User: The target is an SH3b domain-containing protein from Comamonadaceae: MMFARSLRLSTPRLVLMLLLMLATVSTAWAREMVSAARDGTTLRAGPGTKHEARWQVDKGYPLEVLRRQGGWLQVRDFEGDRSWVARSVTNRTPHVVSTAGRLNIRASAAPRARILAVAEYGEVLRVLGSQGDWLKVRSSHGRVGWVSKRLTWGR

The starting binder is a nanobody: QVQLVESGGGLVQAGGSLRLSCAASGFTFSISRMHWYRQAPGKEREWVAAIRARSGKAHYADSVKGRFTISRDNAKNTVYLQMNSLKPEDTAVYYCNVKAASNGGSWRPYWGQGTQVTVSS

Here is the predicted structure of the unmutated complex.
Amino acid sequence: MMFARSLRLSTPRLVLMLLLMLATVSTAWAREMVSAARDGTTLRAGPGTKHEARWQVDKGYPLEVLRRQGGWLQVRDFEGDRSWVARSVTNRTPHVVSTAGRLNIRASAAPRARILAVAEYGEVLRVLGSQGDWLKVRSSHGRVGWVSKRLTWGR
Amino acid sequence: QVQLVESGGGLVQAGGSLRLSCAASGFTFSISRMHWYRQAPGKEREWVAAIRARSGKAHYADSVKGRFTISRDNAKNTVYLQMNSLKPEDTAVYYCNVKAASNGGSWRPYWGQGTQVTVSS
């Protein structure tokens, strides 16, 4: 690995630079997630209540934080739309949305387990836990069960 | 009061087309995500399509992708479903749906009465 114009770094400095590079790469791809704290949370065109409302979302709606500006977050949702939300109406309780038109909520973390309920496209599910490729969730109708991770977005 | 009124259903031969409309009132349509659902006799209700409020970005169930187009007119508070290349398995009651809060009301889903679509072979 080559660092700057000097190739003669001491071993401790080389390890530090590798750790910083690994940390930088990790943070460049890491997602920071928040969830809407209440039903009807408003997503806006800009950072402030003076900015036009674009959309309202369910409690728990998962949002990826892109940047911060004062008390406001620029966010992206599961469909790639960018908007702004007041930080005070978000929290860190983990949620996902169904990216499938029909998302089976199953009795156990297995592809052939009995189907308890079906979540719809864009339905918000609270994450209760995970096991391998499965999430344990609570649906918007109170059903608890297991869904395939790859048919969801958020956390 | 939130009101959703579907229209445009009917009887059509396989391969034909229909355009459904859903007239909406009683909530802020311009910031609301709109959905179409359908329910065939003896089957569970099935999501068909959704459209975003501002961007107009649309999403479809796999069974209708490429054949159906959802659109909206925020000036008329109306959402549409253009259905092309219809098949007998598209036979169902089609429902418009929104989750919204009316003035002073709670955030909840609202459904229209539905419009029947029948596709003969």
């Amino acid at each position: 690995m080559m660092f700057a114009r000097s190739l003669r770094l001491s071993t401790p400095r080389l390890v530090l630079m590798l750790l910083l590079m690994l940390a930088t790469v990790s943070t460049a791809w890491a997602r920071e997630m928040v969830s809407a704290a209440r039903d009807g949370t408003t997503l806006r065109a800009g950072p402030g209540t003076k900015h036009e409302a674009r959309w309202q979302v369910d409690k728990g709606y998962p949002l990826e934080v892109l940047r911060r500006q004062g008390g406001w977050l620029q966010v992206r949702d599961f469909e790639g739309d960018r908007s702004w939300v007041a930080r005070s109406v978000t929290n860190r309780t983990p949620h996902v949305v169904s990216t499938a038109g029909r998302l089976n909520i199953r009795a156990s973390a297995a592809p052939r387990a009995r189907i308890l309920a079906v979540a719809e496209y864009g339905e918000v599910l609270r994450v209760l836990g995970s096991q391998g490729d499965w999430l344990k969730v609570r649906s918007s109708h109170g059903r608890v069960g297991w869904v395939s991770k790859r048919l969801t977005w958020g956390r | 009061q939130v009101q959703l009124v579907e229209s445009g259903g009917g009887l059509v031969q396989a391969g034909g087309s229909l355009r459904l409309s859903c007239a909406a009132s009683g909530f802020t349509f311009s910031i609301s995500r709109m959905h179409w659902y359908r329910q065939a006799p003896g089957k569970e209700r099935e999501w068909v399509a959704a459209i975003r409020a501002r961007s107009g970005k649309a999403h479809y169930a796999d069974s209708v992708k490429g054949r159906f187009t959802i659109s909206r007119d925020n000036a008329k508070n109306t959402v549409y479903l253009q259905m092309n290349s219809l098949k007998p398995e598209d036979t169902a009651v089609y429902y418009c749906n929104v989750k919204a809060a009316s003035n002073g009301g709670s955030w909840r889903p609202y459904w229209g009465q539905g419009t029947q679509v029948t596709v003969s072979s």

How does it sit on the target?

Expert: The structures and binding outcomes here are computational predictions, and none has been measured. Numbering runs sequentially along each chain, without an antibody scheme.

The nanobody covers strands and loops rich in acidic residues. In CDR2, R52 forms salt bridges with target D77, E79 and D81, with binder K57 and H59 alongside. In CDR1, I31 rests against target A53, R54 and Q56, while binder R33 reaches target W55 and E79. In CDR3, K99 pairs with target D58, and W107 lies across target D39, G40, Q56 and V57. The framework also takes part: Y37 and R45 meet target E120, E44 pairs with target R102, and W47 covers target G101 and Y121.

This design is the first baseline, and a mutant replaces the baseline only by improving on it.

User: What does S32E in the binder's CDR1 do?

Expert: The modelled interface deteriorates sharply. S32 has no consistent contact with the target, yet the mutant cannot be placed reliably. Lost contacts do not explain this, though an added negative charge may be unwelcome near such an acidic surface.

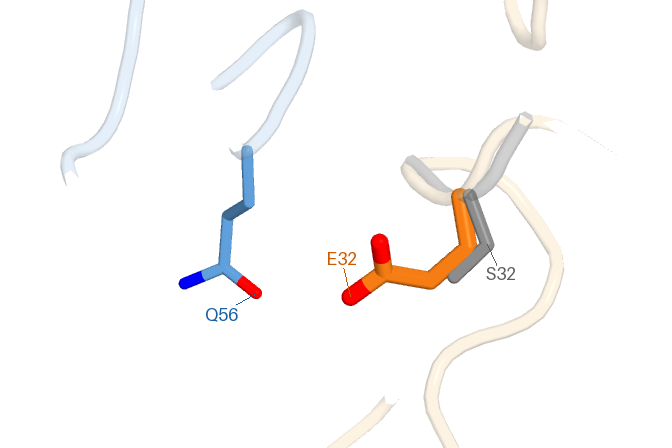
S32E is shown near target Q56, with the old side chain gray, the new one orange and the target blue. Throughout, dashed lines are the polar contacts of just the one model drawn; the text counts only contacts that most of the models share.

User: And S30T, in the same loop?

Expert: The modelled interface is essentially unchanged. Serine only grazes target R54, and threonine does the same, so its extra methyl group seems to add nothing. The baseline keeps S30.

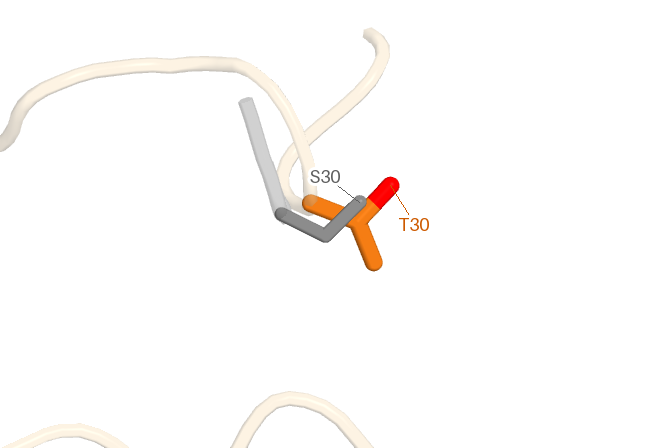
S30T is shown with no target residue close enough to draw.

User: What about S32D?

Expert: It makes the modelled interface deteriorate severely. As with glutamate, replacing a serine that has no regular partner leaves the binding pose uncertain. Both acids behave alike despite their different lengths, which suggests a problem with charge, or a loop that needs a small residue here.

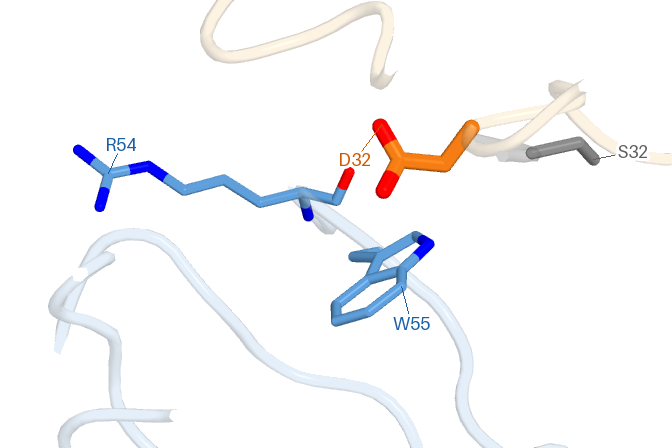
S32D is laid onto the earlier design's pose, beside target R54 and W55.

User: How does R52D in CDR2 fare?

Expert: There is a large deterioration in the modelled interface. Besides bridging to target D77, E79 and D81, the arginine lies against target W55 and hydrogen-bonds to target Y61. Aspartate gives no dependable pose, probably because it turns attraction to this acidic cluster into repulsion.

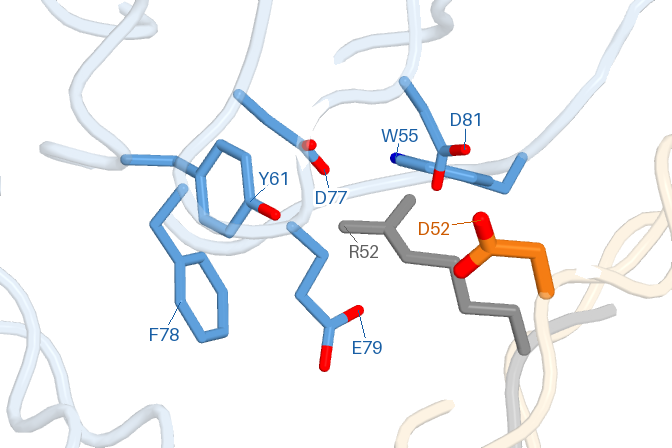
R52D is shown among target W55, Y61, D77, F78, E79 and D81.

User: And R52E?

Expert: Again the modelled interface deteriorates sharply. The arginine's salt bridges cannot form, and no trustworthy arrangement emerges. Glutamate reaches farther than aspartate, but would still present a carboxylate to the target's carboxylates.

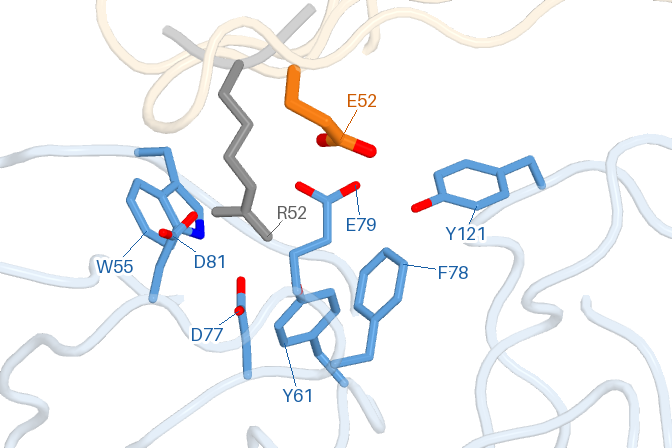
R52E is shown with target W55, Y61, D77, F78, E79, D81 and Y121.

User: What happens with I31N in CDR1?

Expert: The modelled interface deteriorates greatly. Isoleucine fits against target A53, R54 and Q56, whereas the asparagine mutant has no well-defined placement. Even polar residues such as arginine and glutamine have nonpolar stretches, which likely suit a branched hydrocarbon better than an amide.

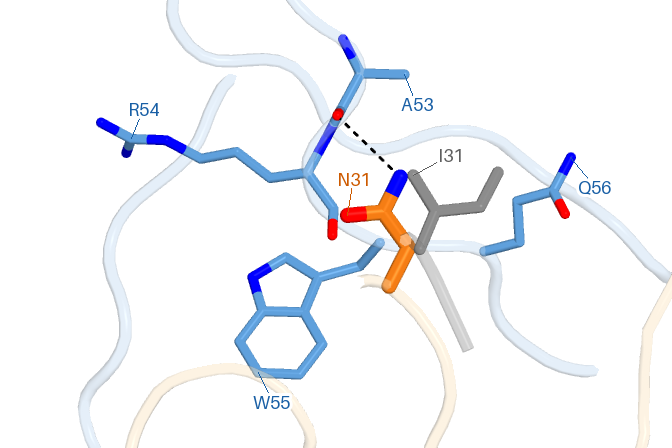
I31N is shown beside target A53, R54, W55 and Q56.

User: What does R52G do?

Expert: The modelled interface deteriorates. Glycine keeps none of the arginine's contacts, but its neighbours adjust. Binder R33 leaves target W55 and picks up a hydrogen bond to target Y61 and a salt bridge with target D77, while binder A53 settles against W55. This partial replacement, with no added negative charge, may be why glycine costs less than either acid.

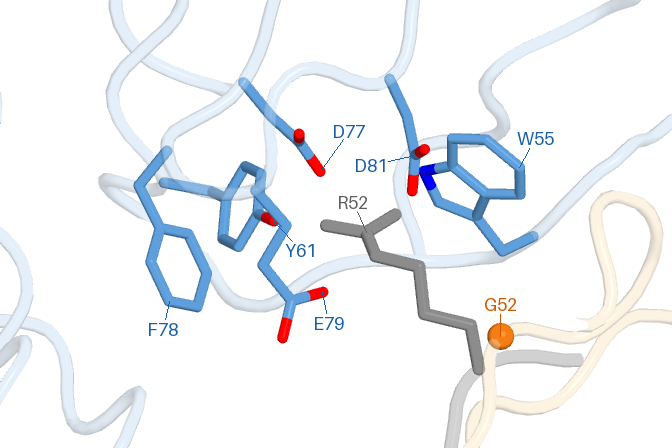
R52G is shown with target W55, Y61, D77, F78, E79 and D81.

User: And I31G?

Expert: This mutant's modelled interface deteriorates severely. The side chain that meets target A53, R54 and Q56 is gone, and the pose becomes uncertain. Lost packing and a more flexible loop could both contribute.

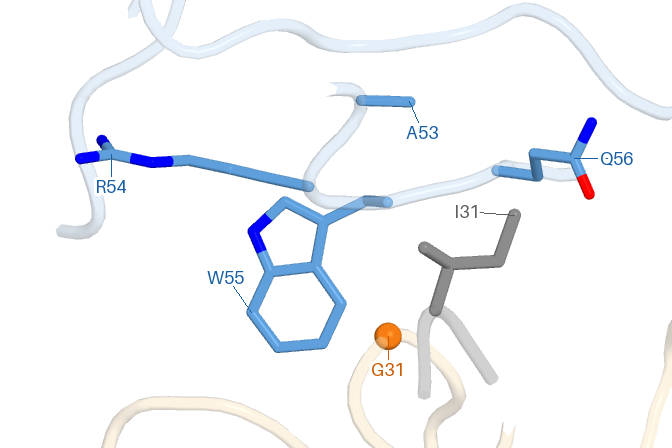
I31G is shown next to target A53, R54, W55 and Q56.

User: How about I31F?

Expert: A steep deterioration of the modelled interface follows. Phenylalanine still touches target A53 and Q56, but trades target R54 for W55. Binder R33 and R52 both lose contact with that tryptophan, and R33 also loses its salt bridge to target E79. Binder R54 now meets W55 and lies near the target's own R54, a like charge. The bulky ring appears to disturb the surrounding network.

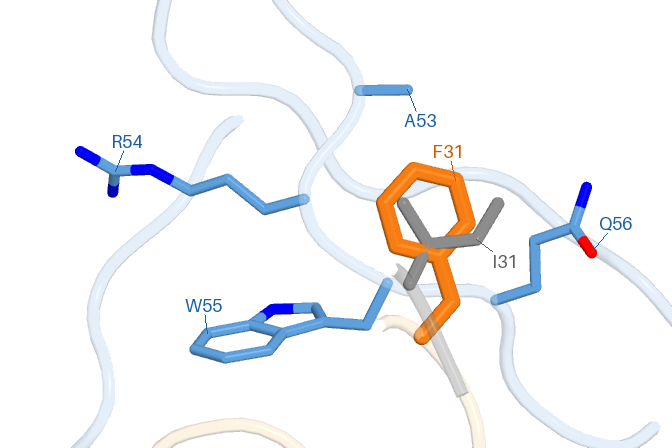
I31F is shown against target A53, R54, W55 and Q56.

User: What does A101F in CDR3 do?

Expert: The modelled interface improves. Alanine makes no lasting contact, whereas phenylalanine reaches target G40 and Q56, both also touched by binder W107. Glycine leaves its backbone exposed to a flat ring, so the gain plausibly comes from extending this aromatic cover. The A101F mutant becomes the baseline.

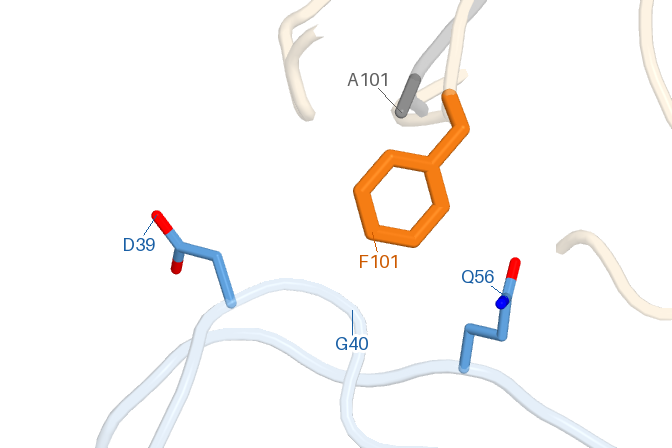
A101F is shown with target D39, G40 and Q56.

User: What about W107H on that baseline?

Expert: The modelled interface deteriorates drastically. Tryptophan spans target D39, G40, Q56 and V57 and hydrogen-bonds to target D58. With histidine, the nanobody has no reliable placement. Histidine can also donate a hydrogen bond, but its smaller, more polar ring probably cannot cover the same surface. W107 stays.

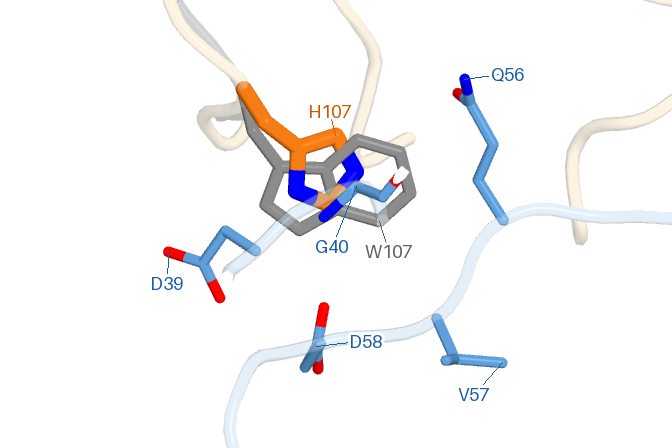
W107H is shown among target D39, G40, Q56, V57 and D58.

User: And A53P in the binder's CDR2?

Expert: This mutation improves the modelled interface. The alanine only brushes target R54, while proline sits against target W55. Proline rings pack well against aromatic faces, and the restricted backbone may also steady the loop next to binder R52. The baseline is now A53P/A101F.

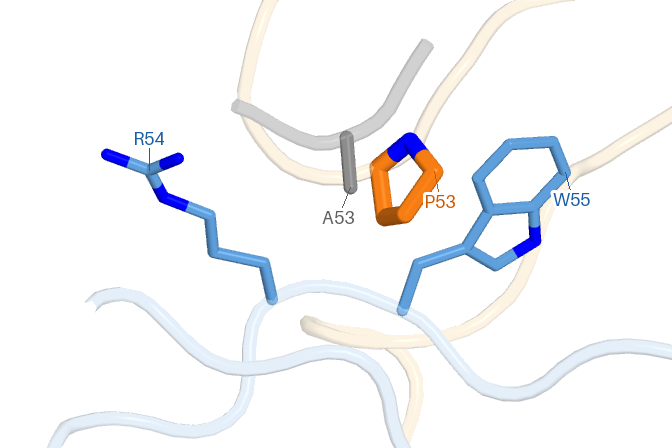
Binder A53P is shown beside target R54 and W55.

User: How does the binder's R54D fare?

Expert: The modelled interface improves. The old arginine touches target E52 and R54, forms a salt bridge with E52 and hydrogen-bonds to the backbone of target A53. Of these partners, aspartate keeps only target R54, and it lies near the like charge of target D81. Meanwhile, binder S55 gains a hydrogen bond to D81.

That bond, and removing a positive charge beside target R54, may outweigh the losses, though the contacts alone do not clearly explain the gain. The baseline becomes A53P/R54D/A101F.

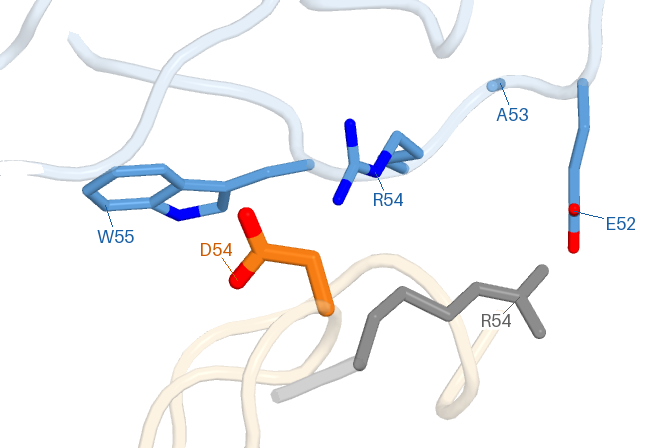
Binder R54D is shown with target E52, A53, R54 and W55.

User: What happens with R52W?

Expert: The modelled interface deteriorates heavily. Tryptophan touches target W55 and E79 and hydrogen-bonds to target D81, but cannot make the arginine's salt bridges to the acidic cluster. Binder R33 also loses its bridge to target E79, and binder D54 no longer lies by target R54 or D81. Bulk seems a poor substitute for charge here, and may displace neighbours. R52 is retained.

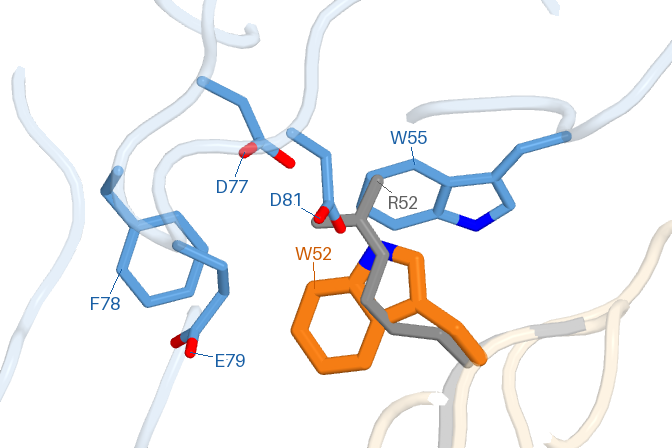
R52W is shown among target W55, D77, F78, E79 and D81.

User: And I31E?

Expert: With this mutation the modelled interface deteriorates. In the current baseline, I31 contacts target A53, R54 and Q56, and its backbone hydrogen-bonds to that of Q56. Glutamate keeps the backbone bond and the contact with target A53 but loses the other packing, and binder F101 loses touch with target Q56. As with the other replacements here, isoleucine's shape and nonpolar surface seem to fit better, and the baseline keeps it.

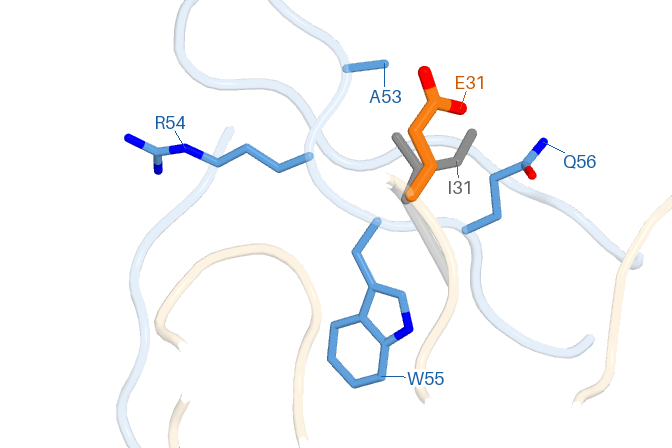
I31E is shown beside target A53, R54, W55 and Q56.

User: Which design comes out best overall?

Expert: A53P/R54D/A101F does. Its modelled interface is greatly improved over the start and is predicted with confidence.

Its sequence is: QVQLVESGGGLVQAGGSLRLSCAASGFTFSISRMHWYRQAPGKEREWVAAIRPDSGKAHYADSVKGRFTISRDNAKNTVYLQMNSLKPEDTAVYYCNVKAFSNGGSWRPYWGQGTQVTVSS

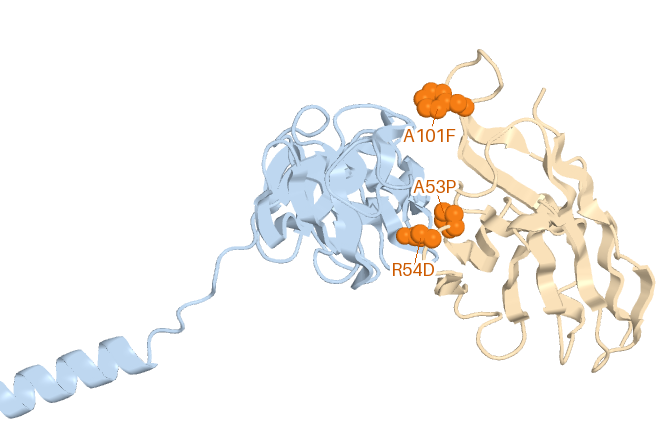
The whole final complex is shown with the target pale blue, the binder pale orange and the side chains changed by A53P/R54D/A101F as orange spheres.

User: What does this target want from a binder?

Expert: The predictions favor positive charge facing target D77, E79 and D81, centred on binder R52 and supported by R33 and K57. They favor a branched, nonpolar I31 against target A53, R54 and Q56, and broad aromatic rings at binder 101 and 107 over target G40 and Q56. In CDR2, they prefer proline at 53 against target W55, and aspartate over arginine at 54, beside target R54. Charge is therefore best matched locally, even on a largely acidic site.

Binder K99 pairs with target D58, binder Y37 with target E120, and binder W47 and H59 lie against target Y121, although no mutant tests these contacts.

The predictions argue against acids at binder 32, against an acid, glycine or tryptophan at 52, and against shrinking W107 to histidine. At binder 31, they disfavor removing the side chain, making it polar or charged, or enlarging it to an aromatic ring.